# Antibody Fv variants against the lipoprotein with Yx(FWY)xxD motif

Target, the lipoprotein with Yx(FWY)xxD motif: MRKYIAATLALSAAALFSAGAQAQAVKTQDGVLVNSAGMTLYTFDKDAGGKSACNDQCAKLWPPVMASADAKPMGDLTVITRDDGSKQWASKGKPLYTFSKDAKAGDKSGDNFKDVWHAAKP

Starting Fv, with VH and VL each numbered sequentially: VH: EVQLVQSGAEVKKPGESLKISCKGSGYIFSLDFIGWVRQMPGKGLEWMGMIYALRSKIYYSEKFKVQVTISADKSISTAYLQWSSLKASDTAMYYCARDDVYSPGAYAYWGQGTLVTVSS VL: DIVMTQTPLSLSVTPGQPASISCRSSQSVEDKYGLKYLHWYLQKPGQSPQLLIYEASNRASGVPDRFSGSGSGTDFTLKISRVEAEDVGVYYCMQSLTSVFTFGQGTKVEIK

Modelled complex:
């Protein structure tokens, strides 16, 4: 007589999976997009249609913001495929880059470079 | 393929106005600087100015700044060079050239030239 | 405006011999990153100009390897290791460091 009530699986710890505050590859700081190290990100006017035109020597001066092979879109951030098959972050359809001559976080030396490079804004 | 096609030769009198054109094809026109270059008969090349239609940026050589107007119409992929009042000294060949914005000033593509003759 | 000065202004060369053209600018055409905004063009008789060398030392597509460019700062050189009949024309340097570009005066190359 009496009673086994089924063990209710009390897995209602809503695990607040903060999926571990994963360092965002792209974040906003002081009105511009920056990488996880706080370095300013840029867009290139020639990158029409969401494709990168900045390869080879261009990419050495303006390193692309690389995305992992399993990176997923997040808000305004999307992933494009470069000509060599590697993945690059884009914001609002615009591929993102750092500038190799910026020395430290907060530098914006690439803004308006030759009128065709611009600090990326959220 | 990338092409720049210029308007045909012009014969004008001093004091007349003129607008010559450079039509680009085979790429997105507004994404490049289009430069204008003068060559007077038997003389060298002179850079006149350039236009970047995407950002509405126009730059002039100081020599030509008040003599000509550079403009563009993105909807028809065309850049323009115009004079309000031609002089005999404006007799020259005029070239347009496309800047590869990856390497500014590397004019890899040139129009065929427009000969402008200004005489009485 | 940056003034570009070419020497010599005229050059007469025996076929197969080397040629060298100097281009000097009134100020450095190198930016603080070491990028050299100096280009070389050839205008063959009756033709539009054509790009030979961009950014001081890079050959444009289809340009033979007998053409080479070198230099830095204010002093640049175009060399032709062996001049051929098809190399006849006027050679121009041009700077694009500023938003106002300027050409050199040109160097006319002829075959003896």
């Amino acid at each position: 007589m009496r009673k086994y009530i089924a063990a209710t699986l009390a897995l209602s710890a809503a695990a607040l999976f903060s999926a571990g505050a994963q360092a965002q590859a792209v974040k906003t700081q002081d009105g511009v997009l920056v990488n996880s190290a706080g370095m300013t990100l840029y867009t290139f006017d020639k990158d029409a249609g969401g494709k990168s035109a900045c390869n080879d020597q261009c990419a050495k001066l303006w390193p692309p913001v690389m995305a992992s092979a399993d990176a997923k879109p997040m808000g305004d951030l999307t992933v494009i495929t470069r000509d060599d098959g590697s993945k690059q972050w884009a914001s609002k359809g615009k591929p993102l880059y750092t500038f190799s001559k910026d020395a430290k976080a907060g530098d914006k030396s690439g803004d308006n470079f030759k009128d065709v490079w611009h600090a990326a804004k959220p | 393929e990338v092409q720049l096609v210029q308007s045909g030769a012009e014969v004008k009198k001093p004091g007349e106005s003129l607008k010559i054109s450079c039509k680009g094809s085979g790429y997105i026109f507004s994404l490049d600087f289009i430069g204008w270059v003068r060559q007077m008969p038997g003389k060298g090349l002179e850079w006149m100015g350039m236009i970047y239609a995407l950002r509405s940026k126009i730059y002039y050589s100081e020599k030509f700044k008040v003599q000509v107007t550079i403009s563009a119409d993105k909807s028809i992929s065309t850049a323009y060079l115009q004079w309000s009042s031609l002089k005999a000294s404006d007799t020259a060949m005029y070239y347009c050239a496309r800047d590869d914005v990856y390497s500014p000033g590397a004019y890899a593509y040139w129009g065929q030239g427009t000969l402008v003759t200004v005489s009485s | 405006d940056i003034v570009m000065t070419q020497t010599p202004l005229s050059l007469s060369v025996t076929p197969g011999q080397p040629a060298s053209i100097s281009c000097r600018s009134s100020q450095s055409v190198e930016d603080k990153y070491g990028l050299k905004y100096l280009h070389w063009y050839l205008q063959k008789p009756g033709q539009s100009p054509q790009l030979l060398i961009y950014e001081a030392s890079n050959r444009a597509s289809g340009v033979p390897d007998r053409f080479s460019g070198s230099g830095s700062g204010t002093d640049f050189t175009l060399k032709i290791s062996r001049v051929e009949a098809e190399d006849v024309g006027v050679y121009y340097c041009m700077q694009s460091l500023t938003s106002v570009f300027t050409f050199g005066q040109g160097t006319k190359v002829e075959i003896k």

Every structure and effect on binding below was a computational prediction, not a measurement.

## Trial 1: VL Asp31

Isoleucine in place of VL Asp31, in CDR-L1, ranked worse than the starting design, which remained the reference. The aspartate had only grazed target Phe113. The variant could not be placed reliably on the target, so its contacts offered no explanation.

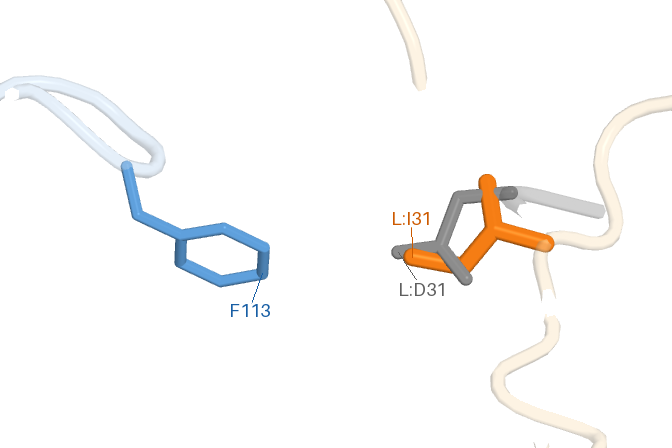
Isoleucine (orange) in place of VL Asp31 (gray) near target Phe113 (blue), with the variant overlaid on the earlier design's pose. The close-ups each come from a single predicted structure, whose polar contacts are dashed; the description keeps to bonds found in a majority of the models.

## Trial 2: VL Tyr37

Tryptophan in place of VL Tyr37, in CDR-L1, ranked far better and was carried forward. Tyrosine had rested against target Lys114, whereas tryptophan reached target Phe113 as well, probably burying more nonpolar surface with its larger ring. VH Arg98 also no longer lay close to target Lys46, which may have eased repulsion between their positive charges.

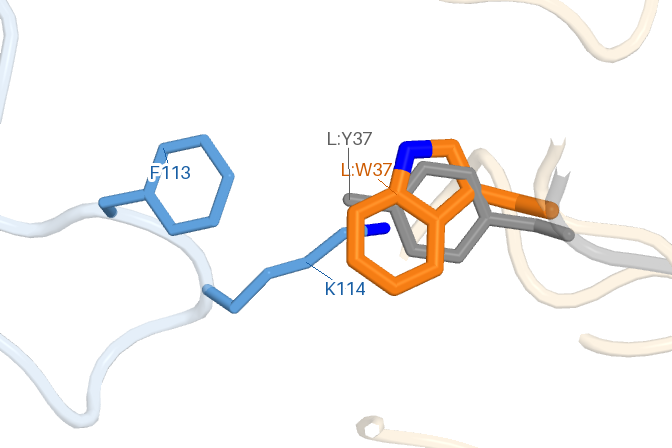
Tryptophan in place of VL Tyr37, with target Phe113 and Lys114.

## Trial 3: VH Val101

Tyrosine in place of VH Val101, in CDR-H3, ranked level with the reference and was not kept. Valine had packed against target Phe44, Lys46 and Ala53. Tyrosine retained the latter two, and a new contact between VH Leu31 and target Lys46 perhaps offset the loss.

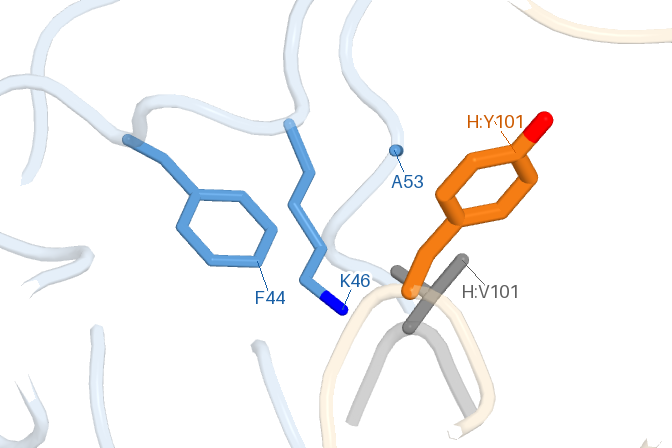
Tyrosine in place of VH Val101, with target Phe44, Lys46 and Ala53.

## Trial 4: VH Val101

With tryptophan in place of VH Val101, the ranking hardly moved, and valine stayed. The large ring only brushed target Phe44, Lys46 and Ala53, where valine had sat closely. This suggested that tight packing there contributed little.

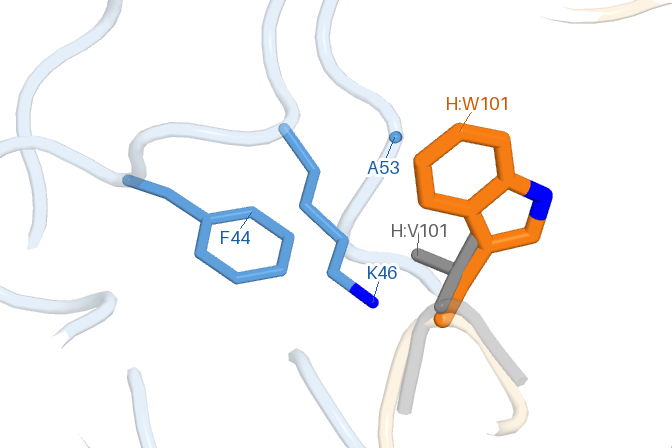
Tryptophan in place of VH Val101, with target Phe44, Lys46 and Ala53.

## Trial 5: VH Arg55

Glutamine in place of VH Arg55, in CDR-H2, was predicted to destabilize the complex and was dropped. Arginine had formed a salt bridge with target Asp45 while hydrogen bonding to and lying against target His118. Glutamine hydrogen bonded to target Asp45 and the backbone of target Asp115, and VL Tyr33 gained contact with target Ser109. These neutral interactions apparently could not replace the charge pair and the hold on the histidine.

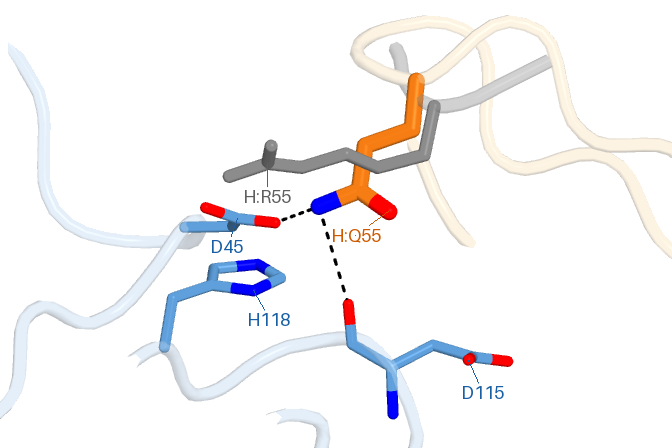
Glutamine in place of VH Arg55, with target Asp45, Asp115 and His118.

## Trial 6: VL Tyr33

Phenylalanine in place of VL Tyr33, in CDR-L1, ranked better and joined VL Trp37 in the reference. The ring kept tyrosine's contacts with target Phe99, Lys101 and Phe113 and added target Ser109. Losing the hydroxyl may have let it settle more closely into this partly aromatic patch.

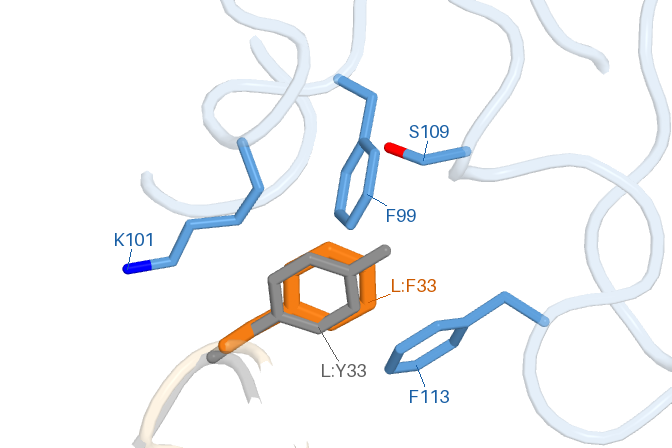
Phenylalanine in place of VL Tyr33, with target Phe99, Lys101, Ser109 and Phe113.

## Trial 7: VH Asp32

Tyrosine in place of VH Asp32, in CDR-H1, was predicted to stabilize the complex greatly, and the variant became the reference. A salt bridge with target Lys46 gave way to packing against that lysine, which VH Leu31 now touched too. Covering the lysine's hydrocarbon stem may have been worth more than pairing its charge from this position. The gain came even though VH Lys57 lost a salt bridge with target Asp115 and VH Val101 lost its packing against target Phe44 and Ala53.

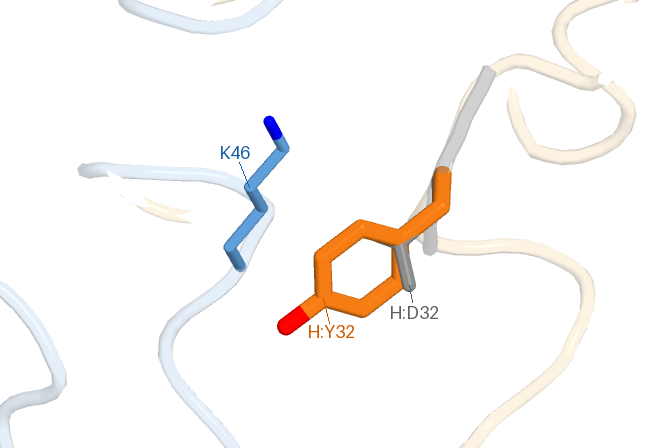
Tyrosine in place of VH Asp32, with target Lys46.

## Trial 8: VH Leu31

Tyrosine in place of VH Leu31, in CDR-H1, ranked worse, so leucine stayed. Both side chains lay against target Lys46, and tyrosine also reached target Ala48. The wider contact did not explain the poorer result.

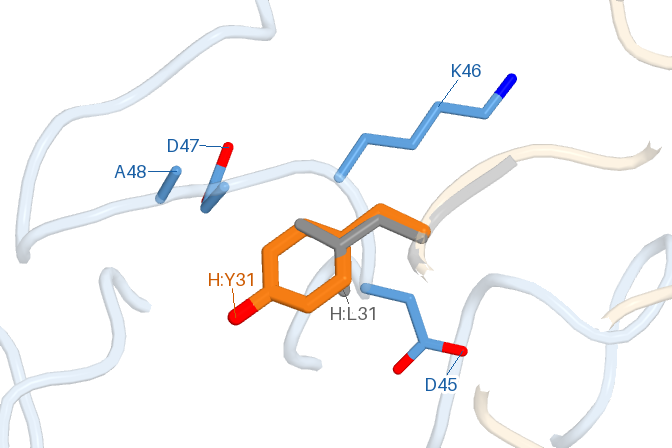
Tyrosine in place of VH Leu31, with target Asp45, Lys46, Asp47 and Ala48.

## Trial 9: VH Asp99

Putting tyrosine in place of VH Asp99, in CDR-H3, was predicted to destabilize the complex, and the reference stood. Aspartate had formed a salt bridge with target Lys46, while tyrosine found no lasting contact. The backbone hydrogen bond between neighboring VH Asp100 and that lysine also disappeared. The lysine thus seemed to need a charged partner here, alongside the packing from CDR-H1.

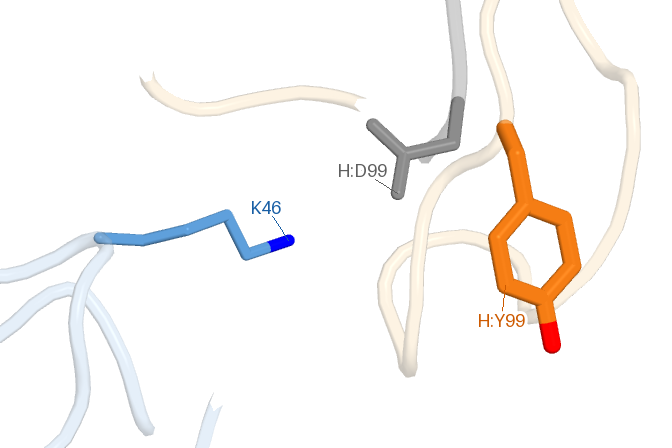
Tyrosine in place of VH Asp99, with target Lys46.

## Trial 10: VL Phe33

Glutamate in place of VL Phe33 ranked worse and was set aside. It still touched target Phe99 and Lys101, but lost the packing against target Ser109 and Phe113 and a backbone hydrogen bond that the reference made to that lysine. No salt bridge appeared, although VH Tyr102 gained contact with target Cys54. The patch probably suited a nonpolar ring better than a charge that is costly to remove from water.

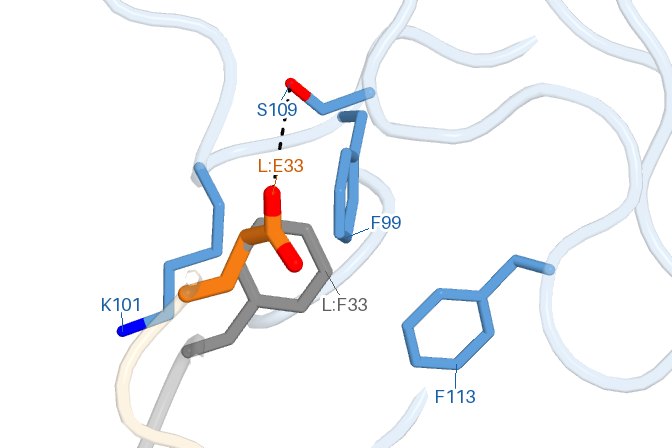
Glutamate in place of VL Phe33, with target Phe99, Lys101, Ser109 and Phe113.

## Trial 11: VL Asn58

Serine in place of VL Asn58, in CDR-L2, left the ranking essentially unchanged and was not adopted. Asparagine had only skimmed target Gln57, and the shorter serine made no consistent contact, so there was probably little to lose.

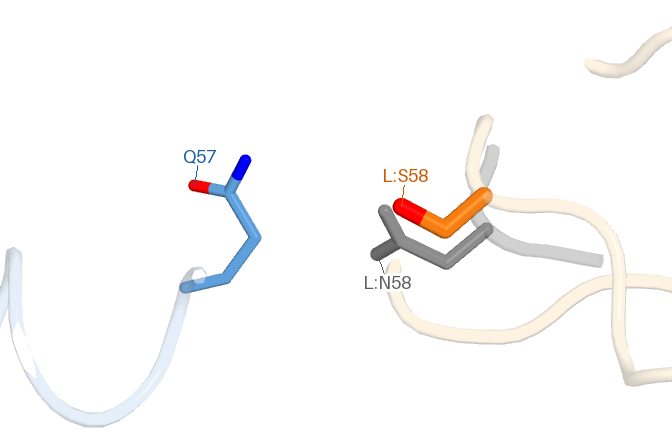
Serine in place of VL Asn58, with target Gln57.

## Trial 12: VH Val101

Tyrosine in place of VH Val101, tried on the updated reference, ranked worse and was discarded. Valine's packing against target Lys46 was exchanged for a backbone hydrogen bond to it. The same change had been neutral in trial 3, before VL Phe33 and VH Tyr32 were present. With VH Leu31 and VH Tyr32 already against the lysine, another ring may have been harder to accommodate.

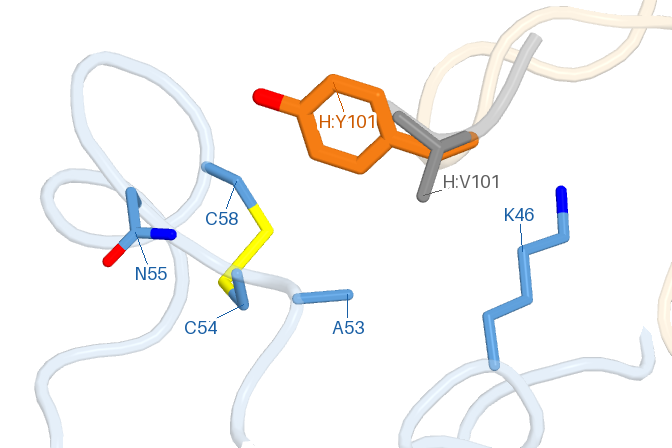
Tyrosine in place of VH Val101, with target Lys46, Ala53, Cys54, Asn55 and Cys58.

## Trial 13: VL Leu35

Glutamine in place of VL Leu35, in CDR-L1, ranked about the same, and leucine was retained. Leucine had contacted target Leu61 and Phe113, and glutamine kept only the former. The loss may have mattered little because VL Phe33 and VL Trp37 also covered target Phe113.

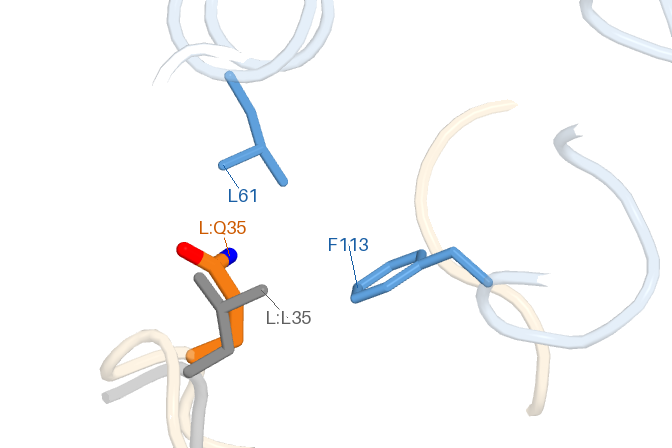
Glutamine in place of VL Leu35, with target Leu61 and Phe113.

## Trial 14: VH Phe33

Lysine in place of VH Phe33, in CDR-H1, was predicted neither to stabilize nor to destabilize the complex and was not kept. Packing against target Asp115 was replaced by a hydrogen bond to the backbone of target Lys114, while VH Tyr102 picked up target Asp56. The exchange appeared roughly even, and the new charge formed no salt bridge with the target.

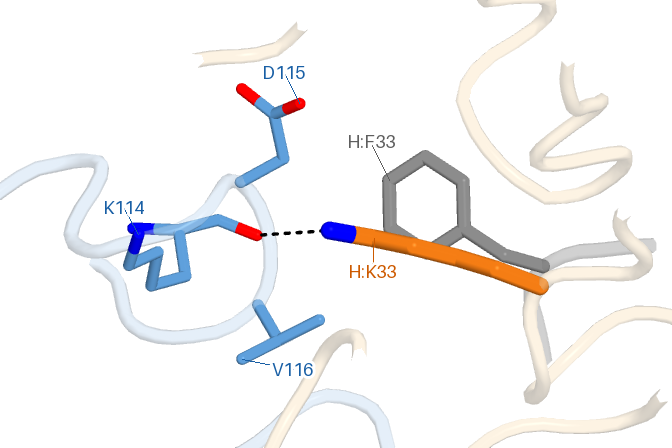
Lysine in place of VH Phe33, with target Lys114, Asp115 and Val116.

## Trial 15: VH Ile28

Alanine in place of VH Ile28, in CDR-H1, made no real difference to the ranking, and the reference held. Isoleucine's glancing contact with target Ala48 vanished with the smaller side chain, consistent with a minor position at the rim of the interface.

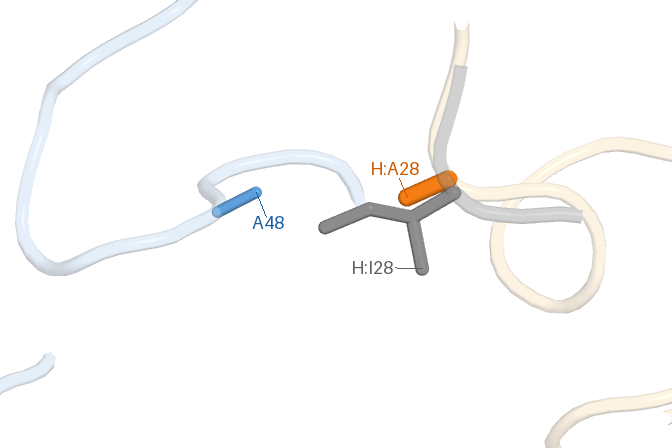
Alanine in place of VH Ile28, with target Ala48.

## Trial 16: VH Tyr59

Serine in place of VH Tyr59, in CDR-H2, ranked on a par with the reference and was not carried forward. Tyrosine had hydrogen bonded to target Asp115, whereas serine made no stable contact. VH Phe33 also stopped packing against that aspartate, but VH Lys57 regained its salt bridge to it, possibly compensating.

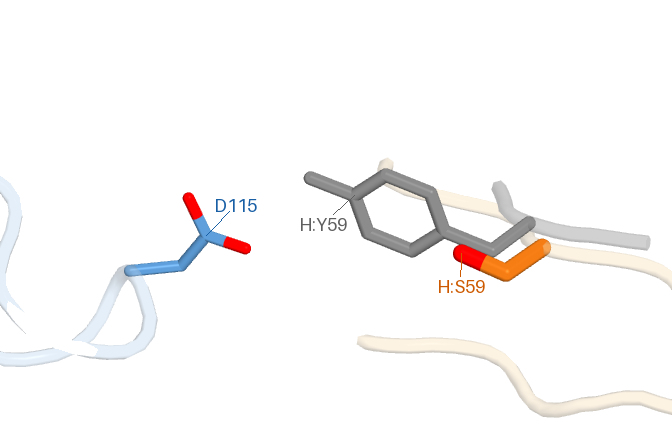
Serine in place of VH Tyr59, with target Asp115.

## The best design and what the predictions favored

The best design came from trial 7 and ranked far better than the start, with a confidently predicted interface. It carried tryptophan in place of VL Tyr37, phenylalanine in place of VL Tyr33 and tyrosine in place of VH Asp32.

Final Fv: VH: EVQLVQSGAEVKKPGESLKISCKGSGYIFSLYFIGWVRQMPGKGLEWMGMIYALRSKIYYSEKFKVQVTISADKSISTAYLQWSSLKASDTAMYYCARDDVYSPGAYAYWGQGTLVTVSS VL: DIVMTQTPLSLSVTPGQPASISCRSSQSVEDKFGLKWLHWYLQKPGQSPQLLIYEASNRASGVPDRFSGSGSGTDFTLKISRVEAEDVGVYYCMQSLTSVFTFGQGTKVEIK

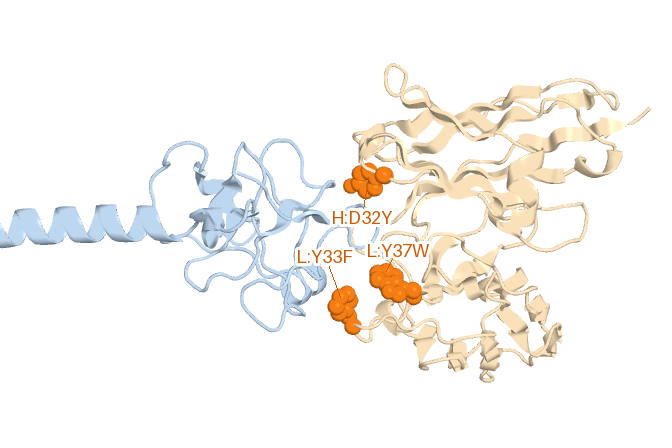
The whole final complex, with the target pale blue, the binder pale orange and the side chains that differ from the start as orange spheres.

In CDR-L1, the predictions favored aromatic rings around target Phe113: phenylalanine at VL 33 and tryptophan at VL 37. Around target Lys46, they favored packing from VH Leu31 and VH Tyr32, a negative charge at VH 99 and no added bulk at VH 101. Target Asp45 and His118 were better served by a long, positive arginine at VH 55 than by glutamine. VH Tyr52, Leu54, Tyr102 and Pro104 also lined the interface, and VL Ser96 and Leu97 made backbone hydrogen bonds to target Lys114, but none of these was varied.

The predictions argued against giving up the salt bridges at VH 55 and VH 99, placing glutamate at VL 33 or isoleucine at VL 31, and adding tyrosine at VH 31 or VH 101 once VH Tyr32 was present. VH 28, 33 and 59 and VL 35 and 58 each tolerated the one change tried, with no predicted gain.